Reshaping a minibinder against a BolA family regulator

The starting design was a helical minibinder of 91 residues, modelled against a BolA family transcriptional regulator from Alphaproteobacteria. Its fourth helix lay along a helix of the target, while its first rested against a neighbouring strand. Every structure and outcome here was computed, so better and worse refer to predicted interfaces and never to measured affinities.

The target sequence: MQKPIETLIRTRLTKGLDLRYLQIENQSHLHAGHKAMQGVTHAETHFVLRLWAKEFESLSLVKQQRLVYGLLKDLMPQPIHALSLKIKSELDFSG

The starting binder sequence: NLEDFIRGLGENGFEPNDKGNILLYSLFKILFDIYKYKKPKTEKEFEEVKKEGKEKLRKEAKKYGVSDEELEDFLEFFEEQMEIIEKFYEQ

In silico complex, binder last:
Amino acid sequence: MQKPIETLIRTRLTKGLDLRYLQIENQSHLHAGHKAMQGVTHAETHFVLRLWAKEFESLSLVKQQRLVYGLLKDLMPQPIHALSLKIKSELDFSG
Amino acid sequence: NLEDFIRGLGENGFEPNDKGNILLYSLFKILFDIYKYKKPKTEKEFEEVKKEGKEKLRKEAKKYGVSDEELEDFLEFFEEQMEIIEKFYEQ
């Protein structure tokens, strides 16, 4: 299975939320402490999630953060070392 | 590494012109300080840094006019994040 941790994140968030969109970005290669030997293993430890869900419409920002972290809590800090959430009601990553 | 994690949160999720965003940013800065610098190792040390972190959040909440009701959500989130940090030090 390629990208097993990304797949697990997608499955849990899809089951736990009525998602309008979900974008998962693996940033493990950009952070110190990650070691990848010549095509042997690809680390999945640092993620940025860009998402919106119907449940967020009634929640403050901190509650939105808590909801998402709660769905992935048993995956932190192992295997997920770091999780960054960009929660916006519409997809605007062009700036 | 955790520095990039905290930096990413500060750069990507918060606008400092909203009191709720400012407090959430402060929360993550406190967590980073605990993880990077204080590095609690014992249960007693963990309880001390949690107590200090919560007190700092309460002071920040008063400073920016965050209600007690809103603050409770931040304190609960802080506890949840401290559980992750505690597991990290347990290996």

On the fourth helix, binder F77 packed against target V62, Q65, R66 and Y69. Around it, binder D73, E76, E80 and E83 formed salt bridges with the target's K63, R66 and K73. On the first helix, binder F5 and L9 covered target strand residues A82 to S84. This design served as the initial reference, the running best on which each new design was built and against which it was judged.

The first design swapped G to S at position 8 and Y to E at position 35. G8, in the first helix, grazed target S84, and Y35, in the second, had no steady contact. The result was a predicted gain, and this became the reference. The pose shifted, bringing binder F28 onto target Q65 and ending the packing of binder D4 on target H31. Neither new side chain held a steady contact, so the contacts left the gain unexplained.

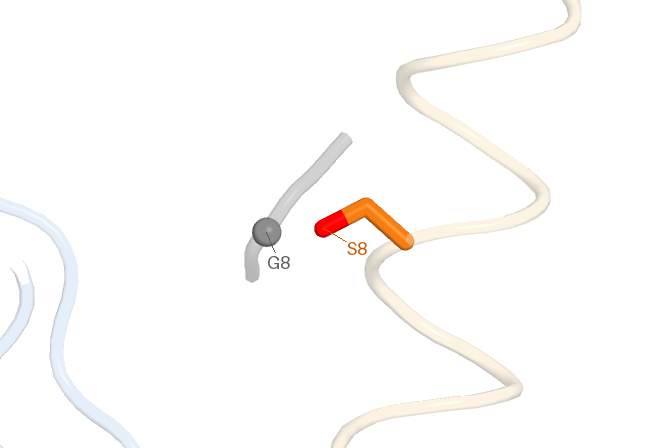
G to S at position 8, with the old binder laid onto the new pose and no target residue near enough to draw; close-ups show old side chains in gray, new ones in orange and target residues in blue. These views use one predicted model apiece and draw its polar contacts as dashes; the text follows the consensus of the predictions, so the two can differ.

Next came F to Y at position 77 and Q to G at position 81, both in the fourth helix. F77 sat among target V62, Q65, R66 and Y69, and Q81 leaned on that same tyrosine. Predicted affinity was far lower, and no reliable pose emerged. An added hydroxyl or a helix loosened by glycine could have been responsible.

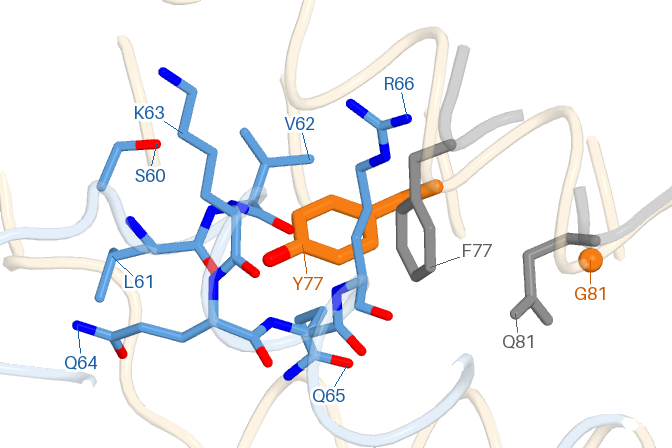
F to Y at position 77 and Q to G at position 81, laid onto the reference pose beside target S60 through R66.

Another design combined K to R at position 36, D to E at position 73 and E to Q at position 80. K36 had no steady contact, D73 paired with target K63 and R66, and E80 also paired with R66. A large predicted loss followed, with no dependable placement of the binder. Lengthening one acid and neutralizing another may have upset the charge pairing.

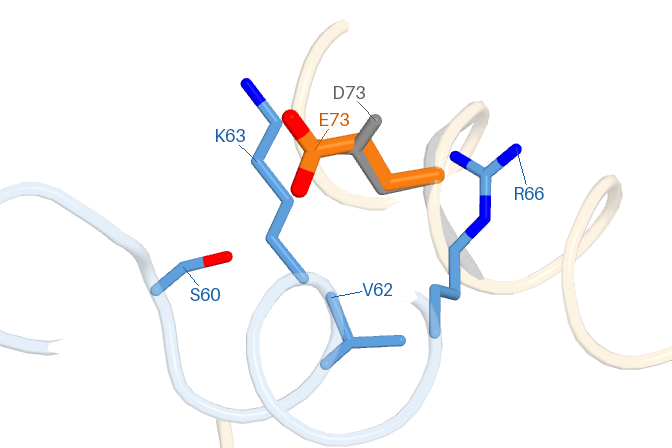
D to E at position 73, laid onto the reference pose near target S60, V62, K63 and R66.

Then F to Y at position 77 was tried alone, changing the ring nestled among target V62, Q65, R66 and Y69. Predicted affinity fell sharply, and the pose was again uncertain. This swap was therefore damaging even without the glycine. Tyrosine adds only a hydroxyl, which suggests that the site lacked either room or a hydrogen-bond partner for it.

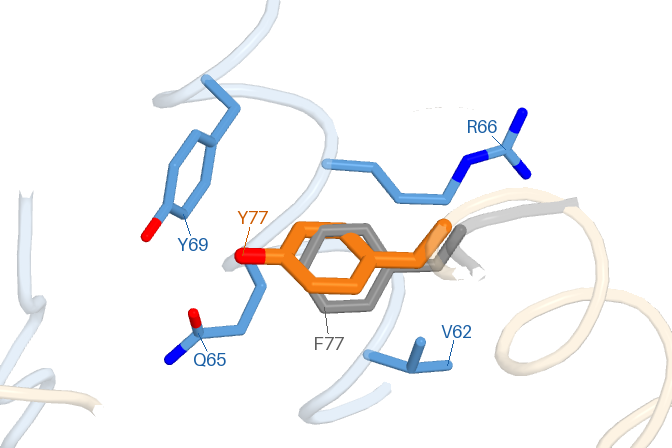
F to Y at position 77, laid onto the reference pose among target V62, Q65, R66 and Y69.

The following design swapped D to S at position 73, E to K at position 76 and I to M at position 84. D73 had bridged to target K63 and R66, E76 to R66, and I84 had packed on target M76 and P77. It brought a large predicted loss and no trustworthy pose. Removing acids and putting a lysine beside the target's arginine plausibly spoiled the charge match, although the methionine's share was unknown.

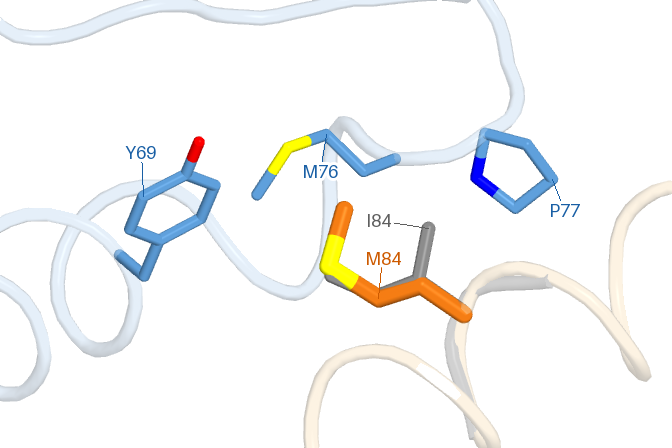
I to M at position 84, laid onto the reference pose near target Y69, M76 and P77.

I to T at position 30 and E to D at position 70 changed binder residues with no steady target contact. Predicted affinity was much lower, and the binder could not be placed with confidence. Contacts offered no explanation, though both replacements favor helices less and might have weakened the fold.

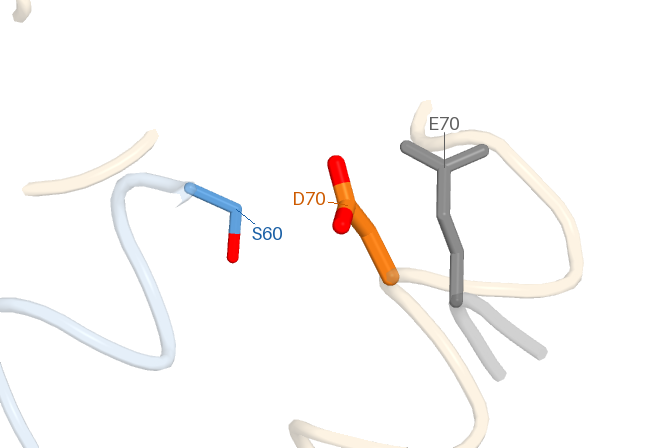
E to D at position 70, near target S60.

The next swap was F to H at position 74, where the fourth helix packed on target V62. Predicted affinity was higher, and the design became the reference. Histidine still packed on V62. A smaller, more polar ring may have suited a spot beside so many charges, but no new contact accounted for the gain.

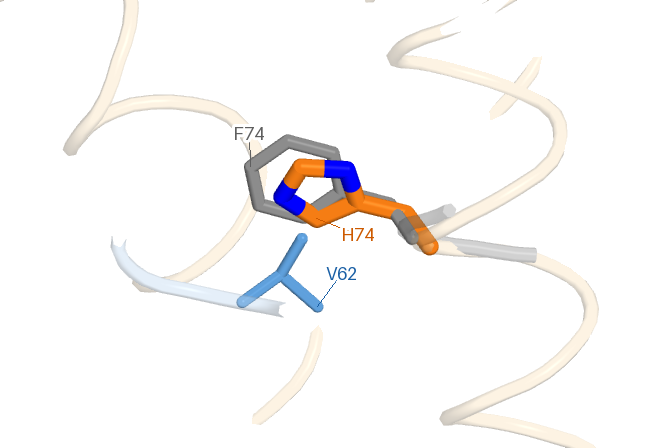
F to H at position 74, beside target V62.

E to D at position 80 was then paired with I to H at position 84. E80 had a salt bridge to target R66, and I84 covered target M76 and P77. The predicted loss was large. D80 lost the bridge and only brushed target K73, while H84 kept M76 but not P77. The shorter acid probably lacked reach, and histidine may have been a poor match for the nonpolar patch.

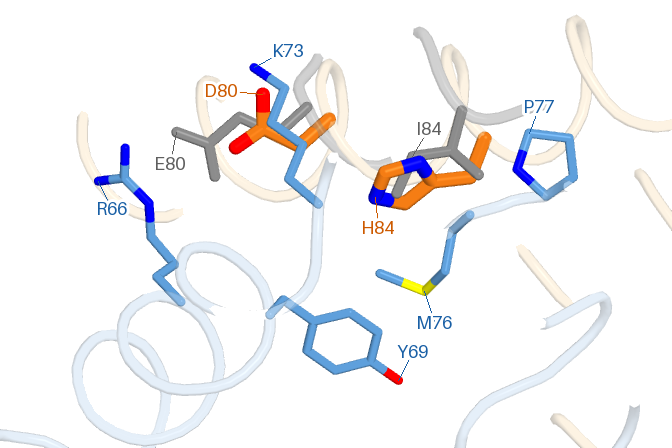
I to H at position 84 and E to D at position 80, with target R66, Y69, K73, M76 and P77.

Another design carried F to D at position 28, E to D at position 76 and Q to M at position 81. F28 had packed on target Q65, E76 had paired with target R66, and Q81 had rested on target Y69. This gave a predicted gain, and all three swaps entered the reference.

D28 made no steady contact, D76 kept the salt bridge, and M81 stayed on Y69, where its nonpolar chain may have suited the ring better. Elsewhere, binder D4 gained packing and a hydrogen bond with target H46, and binder S8 packed on target A82, while binder I84 left target P77. No single swap could be credited.

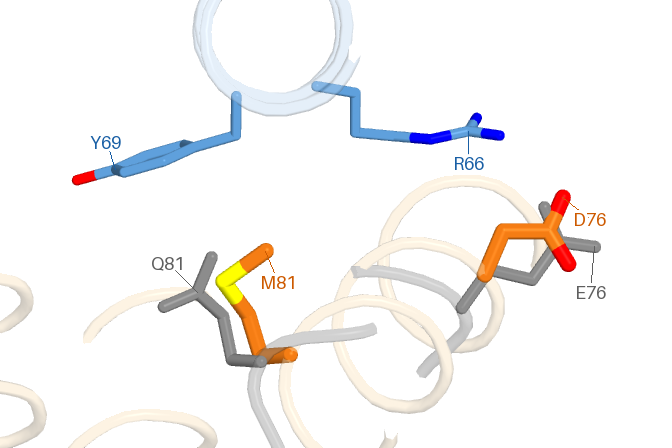
E to D at position 76 and Q to M at position 81, with target R66 and Y69.

Then came I to V at position 6, E to G at position 11 and N to K at position 17. Only E11, in the first helix, had steady contacts, hydrogen-bonding to target S84 and, through backbone, to target K86. Predicted affinity was about the same, so the reference stayed. G11 kept the backbone bond, and binder F88 picked up target H81. The bond to S84 appeared dispensable.

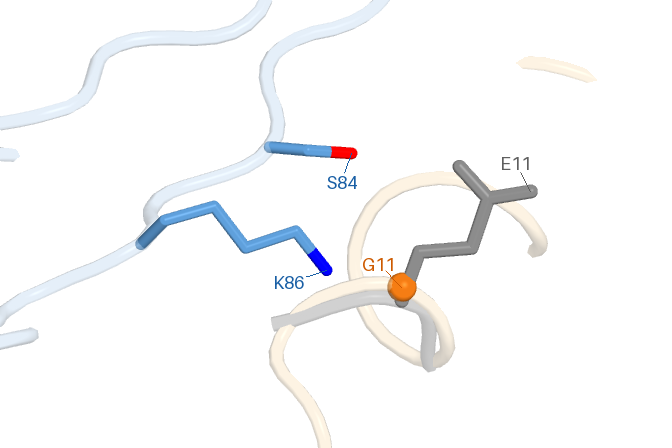
E to G at position 11, beside target S84 and K86.

N to F at position 12 altered the loop after the first helix. N12 had packed on target Q65 and L85 and hydrogen-bonded to Y69 and the backbone of L85. The outcome was a predicted loss. F12 retained only the packing on Q65, and binder I84 lost target K73. Asparagine's amide apparently tied the target's helix and strand to the binder in a way that a nonpolar ring could not.

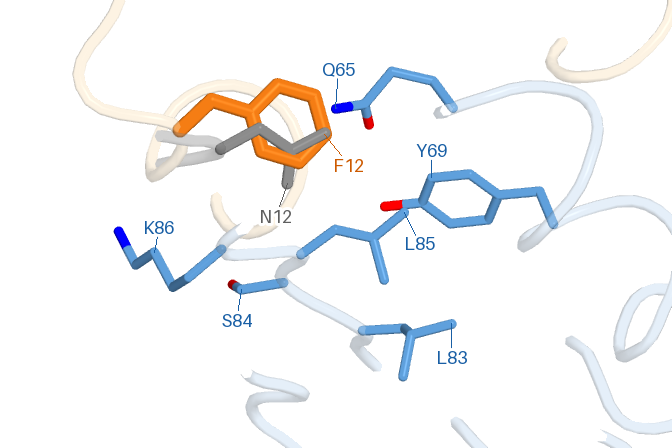
N to F at position 12, with target Q65, Y69 and L83 through K86.

The next design swapped E to Q at position 11, L to K at position 24 and F to I at position 88. E11 bonded to target S84 and K86, L24 packed on target L61 and V62, and F88 on target P77. The prediction hardly moved. Q11 kept the backbone bond, K24 had no steady contact, and I88 stayed on P77. Binder I84 traded target K73 for P77, while binder N12 and F77 lost packing on target L85 and Q65, respectively. These changes were either minor or offset one another.

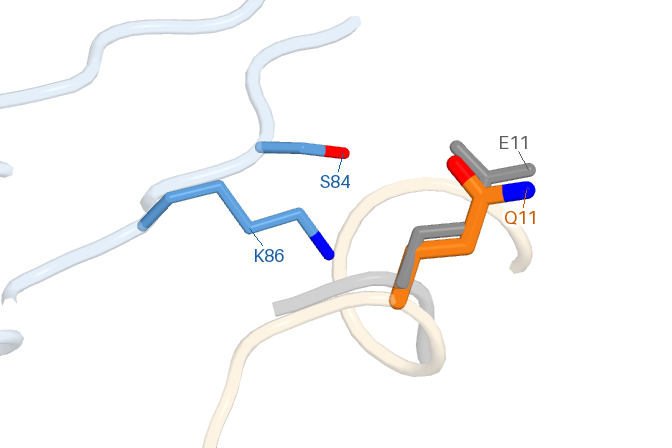
E to Q at position 11, beside target S84 and K86.

F to Y at position 5, S to H at position 8 and F to H at position 77 came together. F5 skimmed target M76, H81 and A82, and F77 held its usual site. S8 by now packed on target A82, L83 and S84, with hydrogen bonds to the latter two. Predicted affinity dropped steeply.

H77 kept the phenylalanine's neighbours, but Y5 and H8 had no steady contacts. Binder D4 lost target H46, and binder N12 lost its bond to target Y69. Bulk at position 8 may have pushed the first helix off the strand, though the other swaps could have contributed.

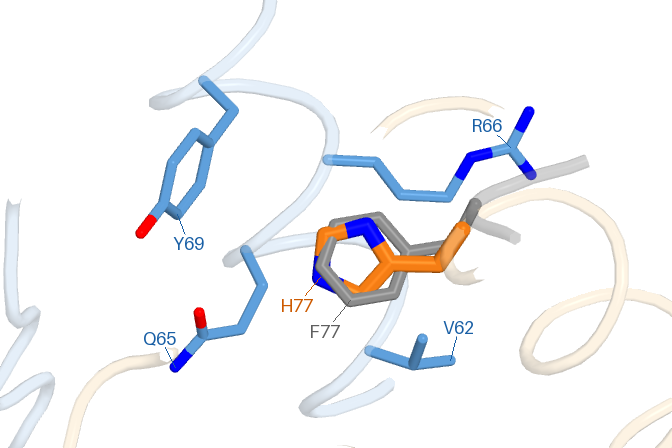
F to H at position 77, among target V62, Q65, R66 and Y69.

E to G at position 11 returned alongside K to P at position 19. E11 bonded to target S84 and K86, whereas K19, in the second helix, had no steady contact. There was no clear predicted change. The backbone bond survived, and P19 stayed clear of the target, perhaps tolerated because proline fits near the start of a helix.

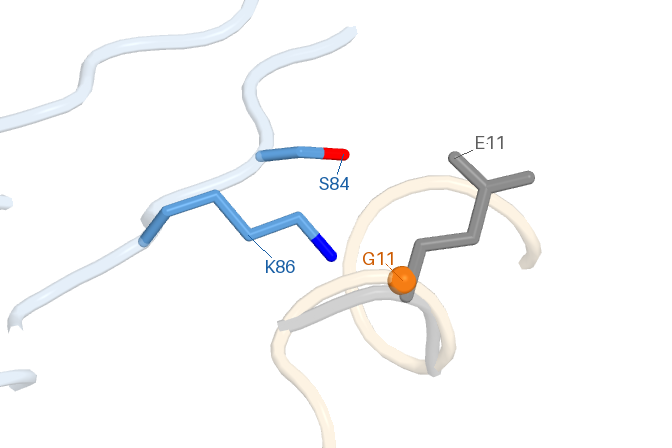
E to G at position 11, next to target S84 and K86.

A further design joined E to G at position 11, the partner of target S84 and K86, with L to V at position 27, which had no steady partner. Predicted affinity held level. V27 made no steady contact and G11 again kept the bond to K86, suggesting that the glutamate side chain added little.

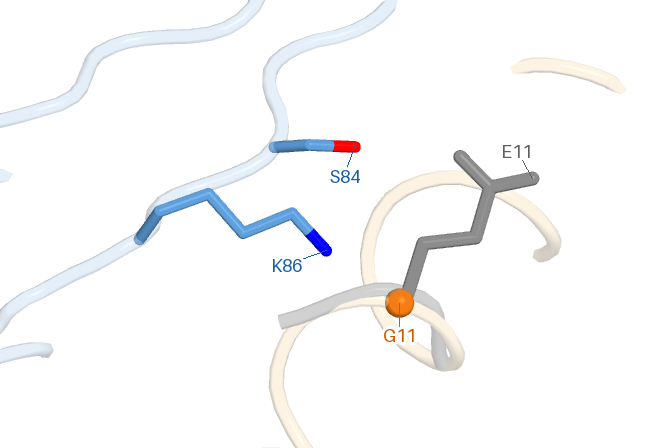
E to G at position 11, shown with target S84 and K86.

Next were S to A at position 8, I to K at position 22 and H back to F at position 74. S8 gripped the target strand from A82 to S84, I22 had no steady contact, and H74 packed on target V62. The design suffered a large predicted loss. The pose shifted, leaving A8 just touching target Q65 and Y69, while F74 stayed on V62 and K22 had no steady contact. Binder L9 and N12 lost their packing and hydrogen bond, respectively, with target Y69, and binder E11 lost its bond to target K86. The missing serine hydroxyl was a plausible cause, but the design also undid an earlier gain at position 74.

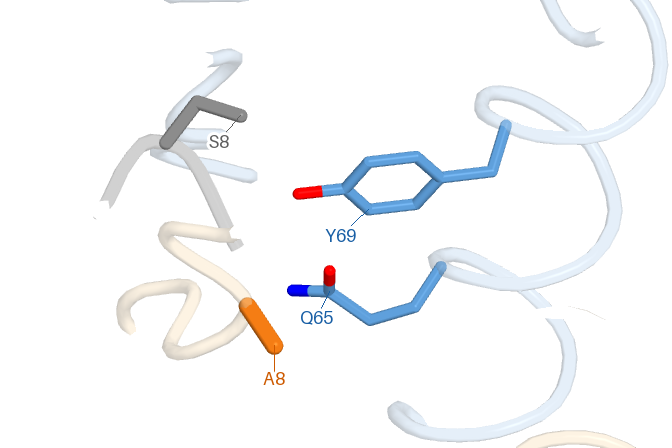
S to A at position 8, with the old binder laid onto the new pose near target Q65 and Y69.

G to A at position 13 changed a loop residue whose backbone hydrogen-bonded to that of target L85. Predicted affinity was essentially unchanged. A13 made no steady contact, so that bond seemed expendable.

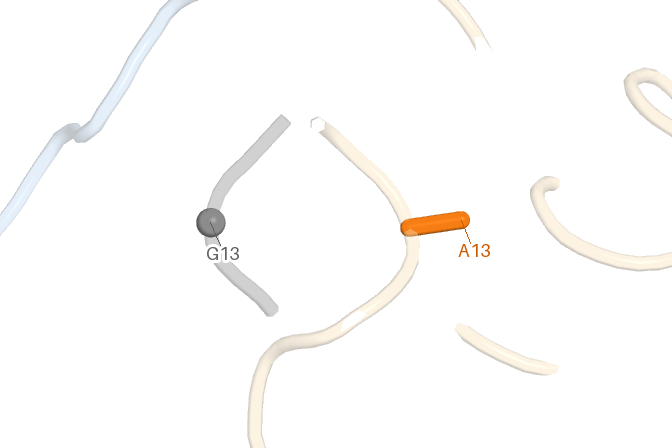
G to A at position 13, with the old binder laid onto the new pose and no target residue close enough to draw.

Another design swapped F to Y at position 5, E to A at position 69 and Q to A at position 91. F5 grazed target M76, H81 and A82, E69 formed a salt bridge with target K63, and Q91 brushed target P77. Predicted affinity was lower. Y5 still grazed H81 and A82, and neither alanine made steady contact. Binder I84 regained target P77, but binder S8 lost packing on target A82 and L83, and binder N12 lost its bond to target Y69. Both designs containing Y5 loosened this region, which cast suspicion on it without isolating it.

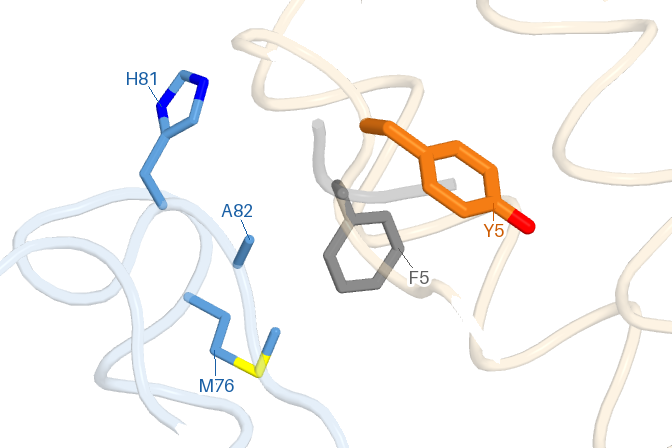
F to Y at position 5, near target M76, H81 and A82.

E to F at position 69 replaced the binder acid that paired with target K63. The predicted outcome was a tie, and the reference stayed. F69 had no steady contact, so this salt bridge appeared optional, perhaps because binder D73 also served K63.

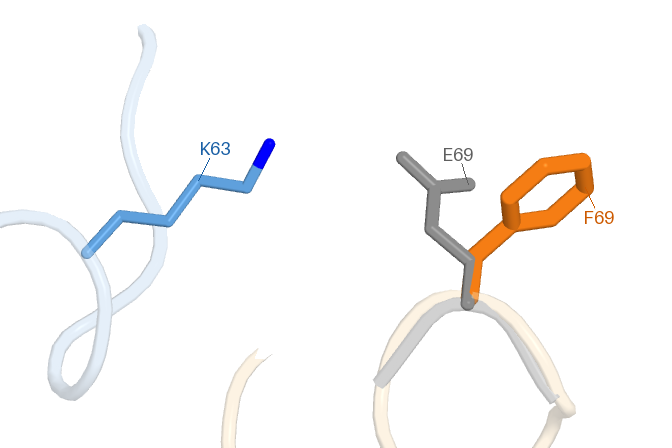
E to F at position 69, near target K63.

The best design overall was the reference carrying S8, D28, E35, H74, D76 and M81. It showed a large predicted gain over the start and a confidently modelled interface.

Its sequence: NLEDFIRSLGENGFEPNDKGNILLYSLDKILFDIEKYKKPKTEKEFEEVKKEGKEKLRKEAKKYGVSDEELEDHLDFFEEMMEIIEKFYEQ

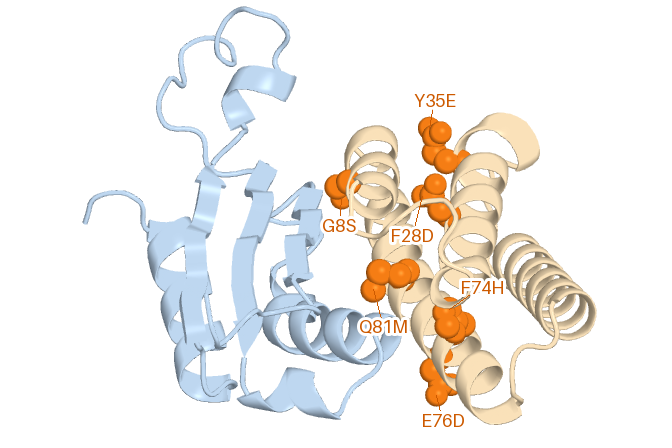
The final complex, with the target in pale blue, the binder in pale orange and side chains that differ from the start as orange spheres.

For this target, the predictions favored phenylalanine at binder position 77, against target V62, Q65, R66 and Y69, with histidine beside it at 74. They favored acids at binder positions 73, 76 and 80 facing target K63 and R66, with aspartate sufficient at 76 and glutamate's reach probably useful at 80. The best design also put nonpolar M81 on target Y69 and I84 on target M76, though neither was tested alone. Along the target strand, the predictions favored small hydrogen-bonding side chains, asparagine at binder position 12 and probably serine at 8.

Binder positions 11, 13, 24, 69 and 88 tolerated the swaps tried. The clearest things to avoid were tyrosine at 77 and phenylalanine at 12. On the weaker evidence of combined swaps, the predictions also argued against removing the acids around target R66 or disturbing the first helix where it met the strand.